# Mutating a nanobody against ferredoxin

The target was ferredoxin, a small iron–sulfur protein that carries electrons.

Target sequence: MADIHDAFPENIEGPYYVDEQCIACGICPTEAPDHFKMSDDESHAYVYKQPENEEEESACDDALSSCPVSAIGDDG

Its binding site combined loops with a little helix, forming a largely nonpolar patch with exposed backbone on an otherwise acidic protein. The binder was a 125-residue nanobody, numbered here sequentially rather than by an antibody scheme.

Starting binder: DVQLVESGGGLVQPGGSLRLSCAASGRTDSIYMMGWFRQAPGKEREFVVAIRRSGRTRDAVSLEGRFTISRDNAKNTVYLQINSLRPEDTAVYYCASISEVYDYGSGEYVIEIYWGQGTLVTVSS

No binder described here was made or tested; all structures and binding effects were predicted.

At the start, the binder's Tyr32 and Met33 in CDR1 rested on target Cys25, with Met33 also reaching Ile23. Framework residues Phe37 and Phe47 together covered target Ile23, Pro68 and Val69. In CDR2, Arg52 and Arg58 hydrogen-bonded to the target's backbone, while Ile111 and Ile113 in CDR3 lay against target Ile27, Thr30 and Pro68.

Each design was built from the best one so far, called the template, and compared with it. All mutations were in the binder.

## Ile98→Lys

With Ile98→Lys in place, the template was predicted to remain the better binder. This CDR3 isoleucine had only grazed target Cys25, and the lysine design could not be placed reliably on the target. A charge may have been unwelcome so close to the nonpolar patch.

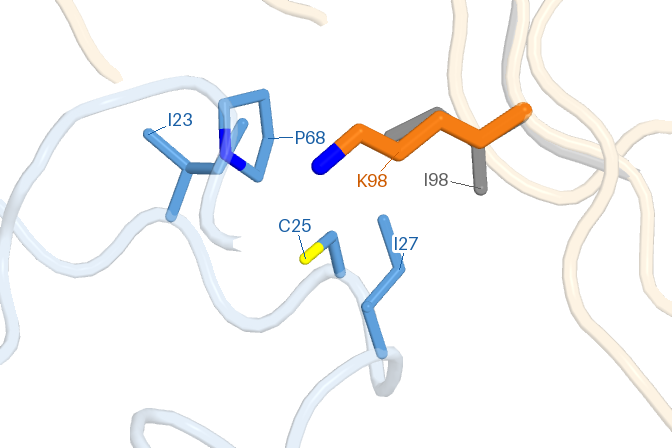
Ile98→Lys, overlaid on the template's pose near target Ile23, Cys25, Ile27 and Pro68, with the old side chain gray, the new one orange and target residues blue. Dashes in these pictures mark polar contacts in a single prediction; the text goes by what most predictions agree on, which may be fewer bonds.

## Arg58→Phe

For Arg58→Phe, computed binding stayed about the same. The CDR2 arginine had hydrogen-bonded to the backbone of target Glu20 and Cys22, whereas phenylalanine leaned on Ile23. The binder's Phe37 also lost touch with target Val69. New nonpolar contact apparently made up for the losses, but no more, and the template was kept.

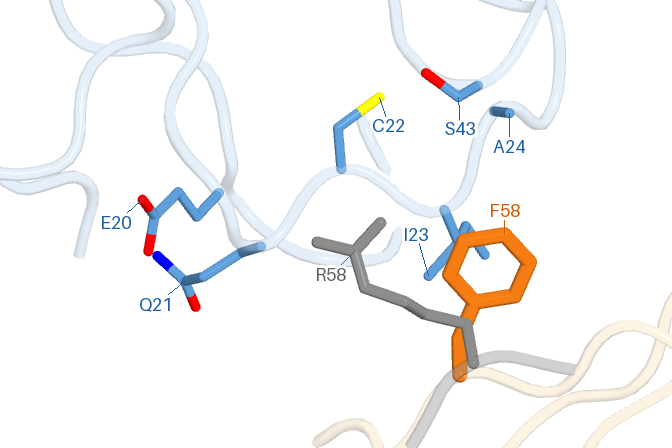
Arg58→Phe beside target Glu20, Cys22 and Ile23.

## Met33→Ile

According to the model, Met33→Ile probably lowered affinity. Methionine had lain across target Ile23 and Cys25, and no dependable pose emerged with isoleucine. Both side chains are hydrophobic, so shape was the likely issue: isoleucine is shorter and branches next to the backbone. Met33 stayed.

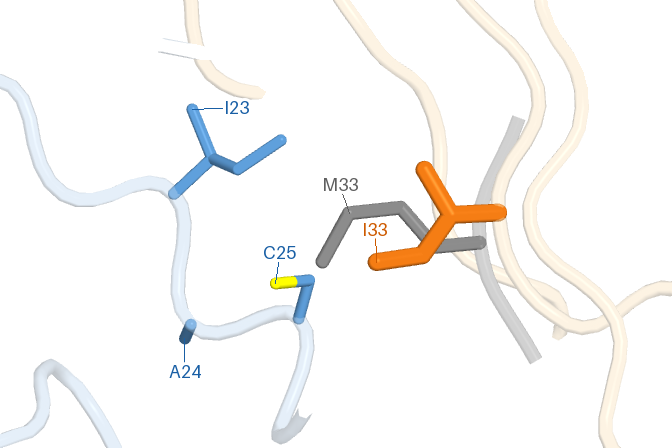
Met33→Ile near target Ile23, Ala24 and Cys25.

## Tyr32→Met

The Tyr32→Met design seemed, in the prediction, to bind about as strongly as the template. Tyrosine had touched target Cys25 and hydrogen-bonded to its backbone, while methionine made no lasting contact. Those interactions therefore appeared dispensable in this setting, though the mutation offered no gain and was not adopted.

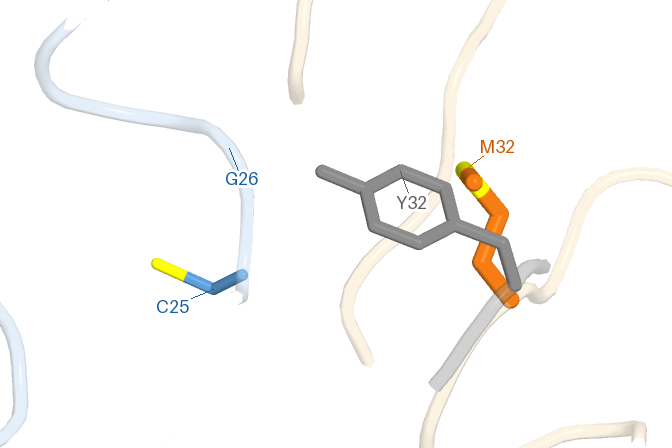
Tyr32→Met near target Cys25 and Gly26.

## Ile111→His

Once Ile111→His was introduced, the template was outperformed in predicted binding. Isoleucine had rested on target Ile27 and Thr30. Histidine instead lay against Cys25 and Gly26 and hydrogen-bonded to the Cys25 backbone, while its own backbone bonded to Thr30.

Other binder residues adjusted. Tyr32 moved its hydrogen bond to the backbone of target Ala24, Arg52 lost its bond there, Ile98 met target Ile27, and Val110 met Thr30. The benefit may have come from this broader resettling. The design became the template.

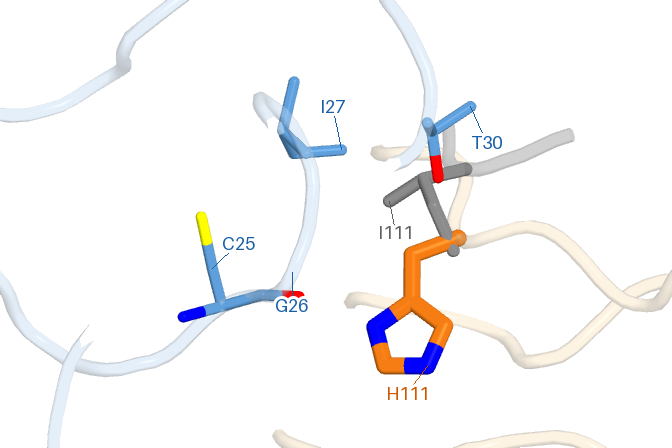
Ile111→His among target Cys25, Gly26, Ile27 and Thr30.

## Ile113→Tyr

For Ile113→Tyr, modelled binding deteriorated sharply. The CDR3 isoleucine had fitted against target Ile27 and Pro68, and the tyrosine design had no trustworthy pose. A large, rigid ring with a hydroxyl group was probably too much for this nonpolar space. Ile113 was retained.

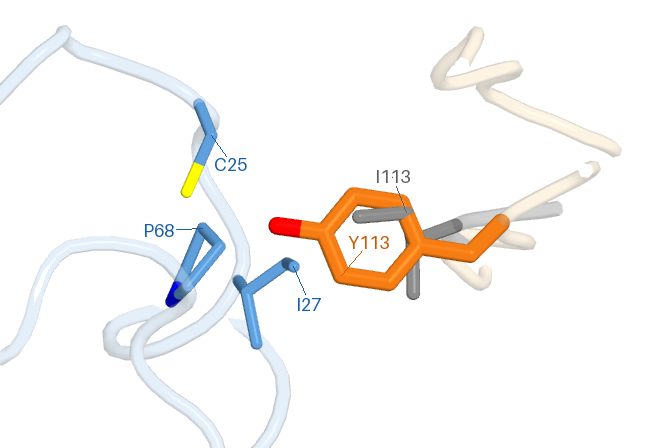
Ile113→Tyr near target Cys25, Ile27 and Pro68.

## Tyr32→Ser/His111→Leu

By the model's estimate, Tyr32→Ser/His111→Leu probably left affinity unchanged. Serine gave up tyrosine's contacts with target Ala24 and Cys25. Leucine lacked histidine's hydrogen bond to Cys25, but covered Gly26, Ile27 and Thr30 and kept the bond from its own backbone to Thr30. The binder's Arg58 also reached target Ile23.

The paired mutations could not be judged separately, but the result suggested that histidine's side-chain bond was not essential. The template stood.

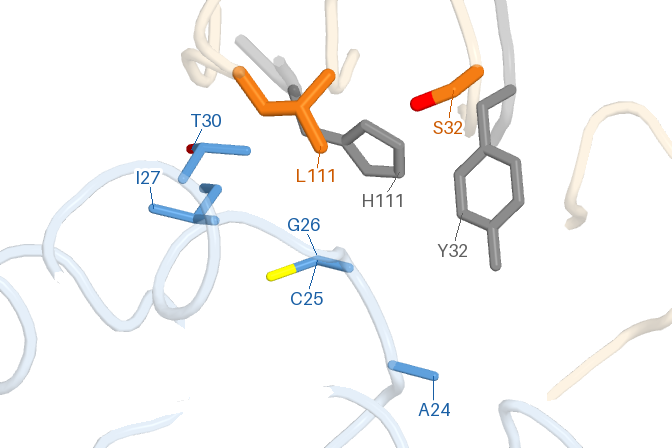
Tyr32→Ser/His111→Leu with target Ala24, Cys25, Gly26, Ile27 and Thr30.

## Val110→Leu

The Val110→Leu design appeared to bind more strongly than the template in the calculation. Both residues touched Thr30 on the target's helix, and the longer leucine may have covered it more fully. Next door, the binder's His111 gained contact with target Ile27 but lost its hydrogen bond to Cys25. Leu110 was carried forward.

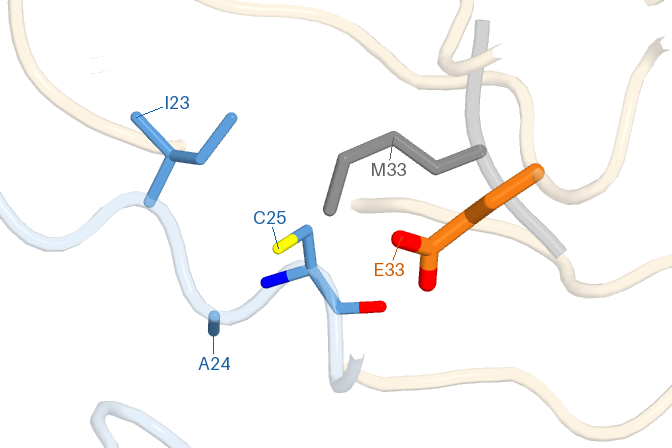
Met33→Glu near target Ile23, Ala24 and Cys25.## Met33→Glu

Met33→Glu was tried just before Val110→Leu, on the template that still carried Val110, and was predicted to lower affinity greatly. Methionine's contacts with target Ile23 and Cys25 gave way to an uncertain pose. Glutamate would have pressed a negative charge onto a nonpolar patch of an acidic protein, a plausible reason for the loss. It was discarded.

## Val110→Leu as the template

The next design was built on the binder carrying both His111 and Leu110.

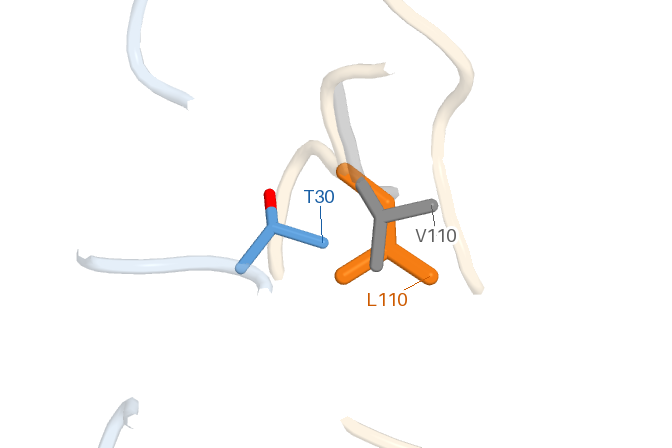
Val110→Leu beside target Thr30.

## Glu108→Arg

For Glu108→Arg, predicted binding improved. This CDR3 glutamate had made no persistent contact, whereas arginine stretched to target Pro33, and the binder's His111 recovered its hydrogen bond to Cys25. Arginine's long chain and flat tip can lie against a proline ring, and reversing the charge may also have suited the acidic target. This became the template.

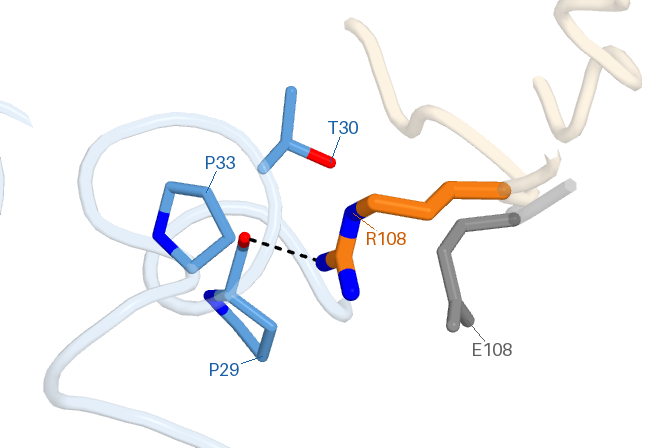
Glu108→Arg near target Pro29, Thr30 and Pro33.

## Met33→Ile

On this template, the model indicated that Met33→Ile probably cut affinity steeply. Isoleucine still touched target Cys25 but no longer reached Ile23. The binder's Tyr32 and His111 lost their hydrogen bonds to target Ala24 and Cys25, and a new bond from Arg52 to the Ile23 backbone did not compensate. Methionine, which was kept, seemed to supply both the reach and the nonpolar character needed here.

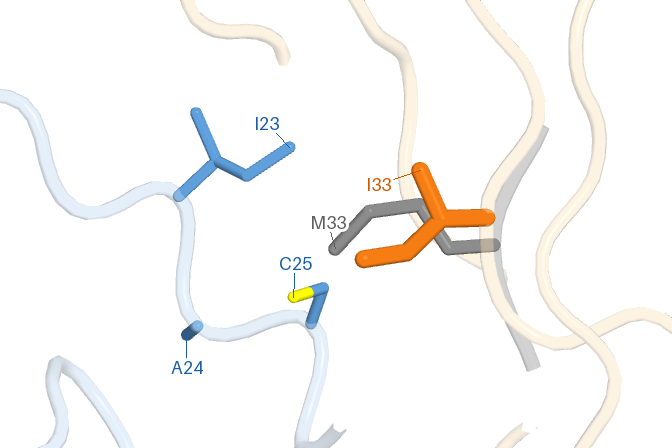
Met33→Ile beside target Ile23, Ala24 and Cys25.

## Arg53→Ser

The Arg53→Ser design looked about as strong a binder as the template in the prediction. Neither side chain at this CDR2 position held a contact with the target. Positive charge away from the interface apparently mattered little here, and the template was unchanged.

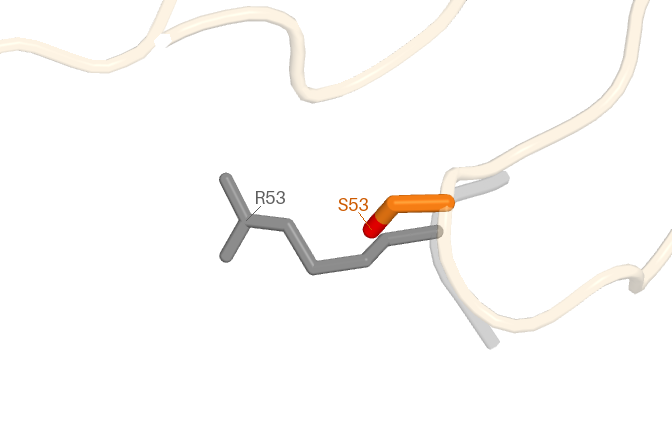
Arg53→Ser, with no target residue near enough to be drawn.

## Tyr32→Leu/Arg108→Glu

With Tyr32→Leu/Arg108→Glu, the template was computed to be by far the better binder. Leucine lost tyrosine's contacts with target Ala24 and Cys25, and glutamate lost arginine's contact with Pro33, although the binder's His111 gained one with Thr30. Undoing the favorable Glu108→Arg mutation probably contributed, but the share due to Leu32 could not be separated. Neither was kept.

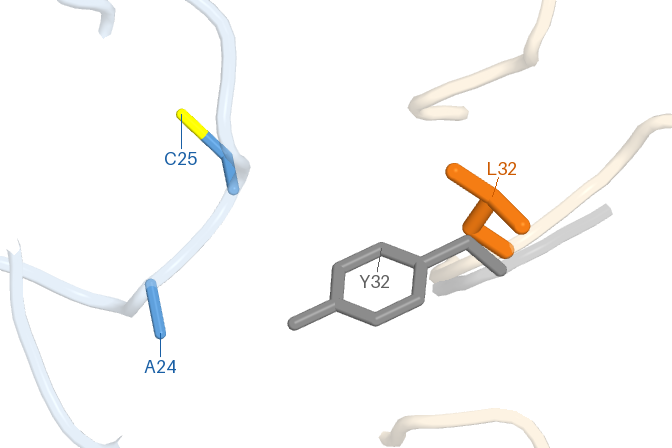
Tyr32→Leu near target Ala24 and Cys25.

## Arg108→Trp

For Arg108→Trp, expected binding deteriorated. Aromatic rings often stack well on proline, yet tryptophan only brushed target Pro33, where arginine had sat firmly. Bulk evidently could not replace arginine's flexible reach and charge, so Arg108 remained.

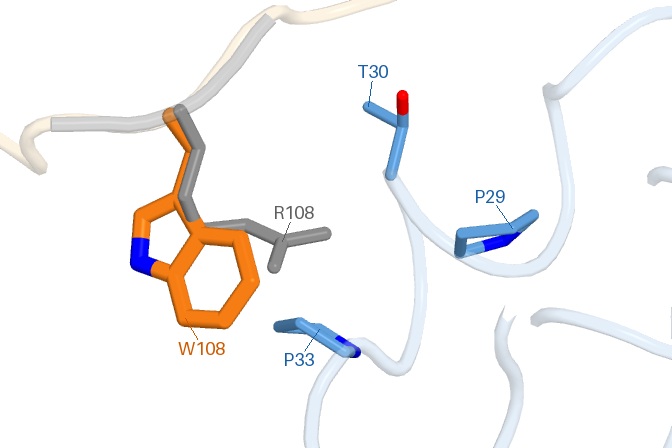
Arg108→Trp near target Pro29, Thr30 and Pro33.

## Ile113→Met

In the model, Ile113→Met probably did not alter affinity. Methionine rested on target Pro68 just as isoleucine had. Together with the tyrosine result, this suggested room for a moderately sized nonpolar chain, but not for a bulky ring. The template kept isoleucine.

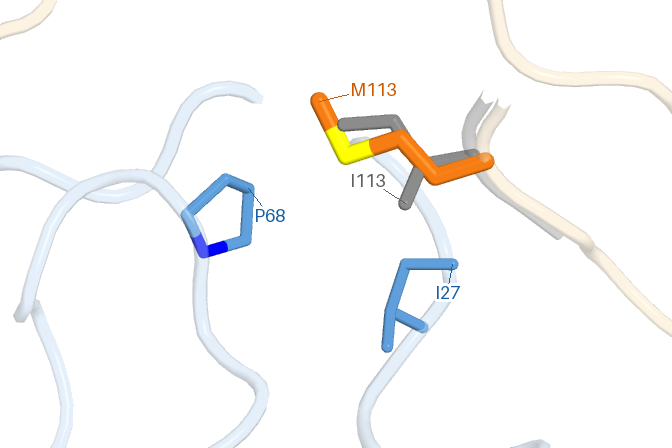
Ile113→Met beside target Ile27 and Pro68.

## Arg108→Lys

The Arg108→Lys design appeared, by prediction, to bind less strongly than the template. Lysine preserved the positive charge but scarcely met target Pro33. Charge alone thus seemed insufficient, and arginine's broad, flat guanidinium group may have provided the better fit. Arg108 stayed.

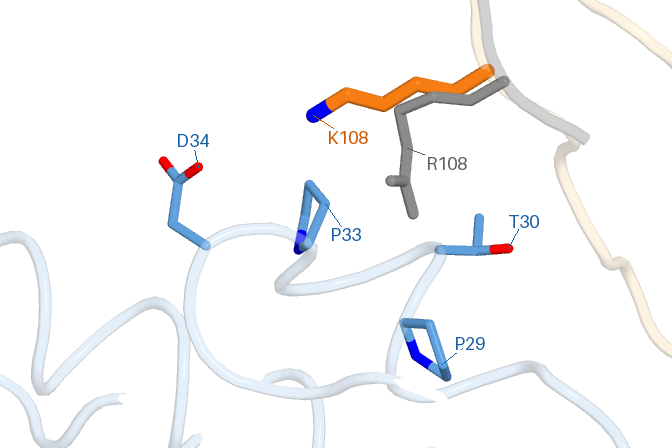
Arg108→Lys near target Pro29, Thr30, Pro33 and Asp34.

## Ser106→Arg/Glu112→Arg

With Ser106→Arg/Glu112→Arg, the template was surpassed in predicted binding. Neither original CDR3 residue had held a target contact. Arg106 formed a salt bridge with target Glu31, while Arg112 remained unengaged.

Elsewhere in the binder, Arg56 hydrogen-bonded to the backbone of target Asp41 and touched Ser43, Arg108 bonded to the Thr30 backbone, and Tyr32 lost its bond to Ala24. The salt bridge was an appealing explanation, but the charge reversal at 112 could also have helped, and neither mutation was tried alone. Both were kept.

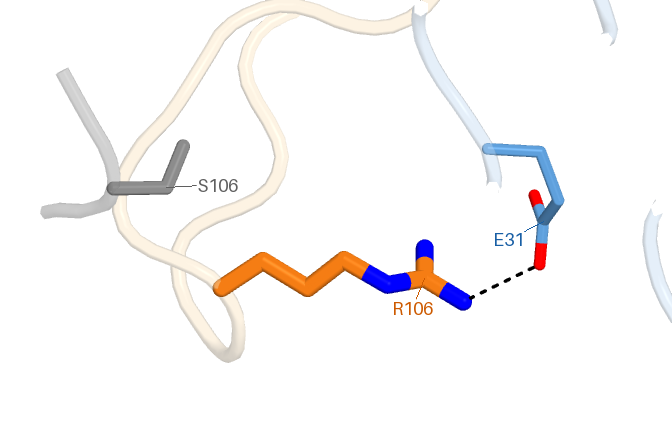
Ser106→Arg beside target Glu31, with the old binder overlaid on the new pose.

## The final design

The best design overall carried Ser106→Arg/Glu108→Arg/Val110→Leu/Ile111→His/Glu112→Arg, all in CDR3. It was predicted to bind far better than the starting nanobody, with a confidently modelled interface.

Final binder: DVQLVESGGGLVQPGGSLRLSCAASGRTDSIYMMGWFRQAPGKEREFVVAIRRSGRTRDAVSLEGRFTISRDNAKNTVYLQINSLRPEDTAVYYCASISEVYDYGRGRYLHRIYWGQGTLVTVSS

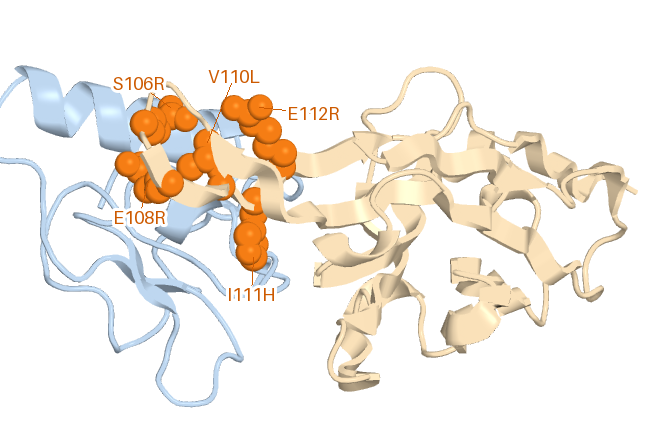
The final complex, with the target pale blue, the binder pale orange and the side chains that differ from the start shown as orange spheres.

## What the target wanted from a binder

The predictions favored nonpolar cover over target Ile23, Cys25, Ile27, Pro68 and Val69. In the binder, that meant methionine at 33, isoleucine at 98, and isoleucine or methionine at 113, supported by Phe37 and Phe47, which were never varied. Near target Thr30, they favored leucine at 110 and histidine at 111, with leucine at 111 tolerated alongside Ser32.

Toward target Glu31 and Pro33, they favored arginine, most clearly at binder position 108 and also in the pair at 106 and 112. Positions 32, 53 and 58 each accepted a substitution with little predicted effect.

The mutations to avoid were lysine at 98, isoleucine or glutamate at 33, tyrosine at 113, and lysine, tryptophan or glutamate at 108. Overall, the predictions favored a closely fitted, uncharged center with arginines placed to reach the target's acidic rim.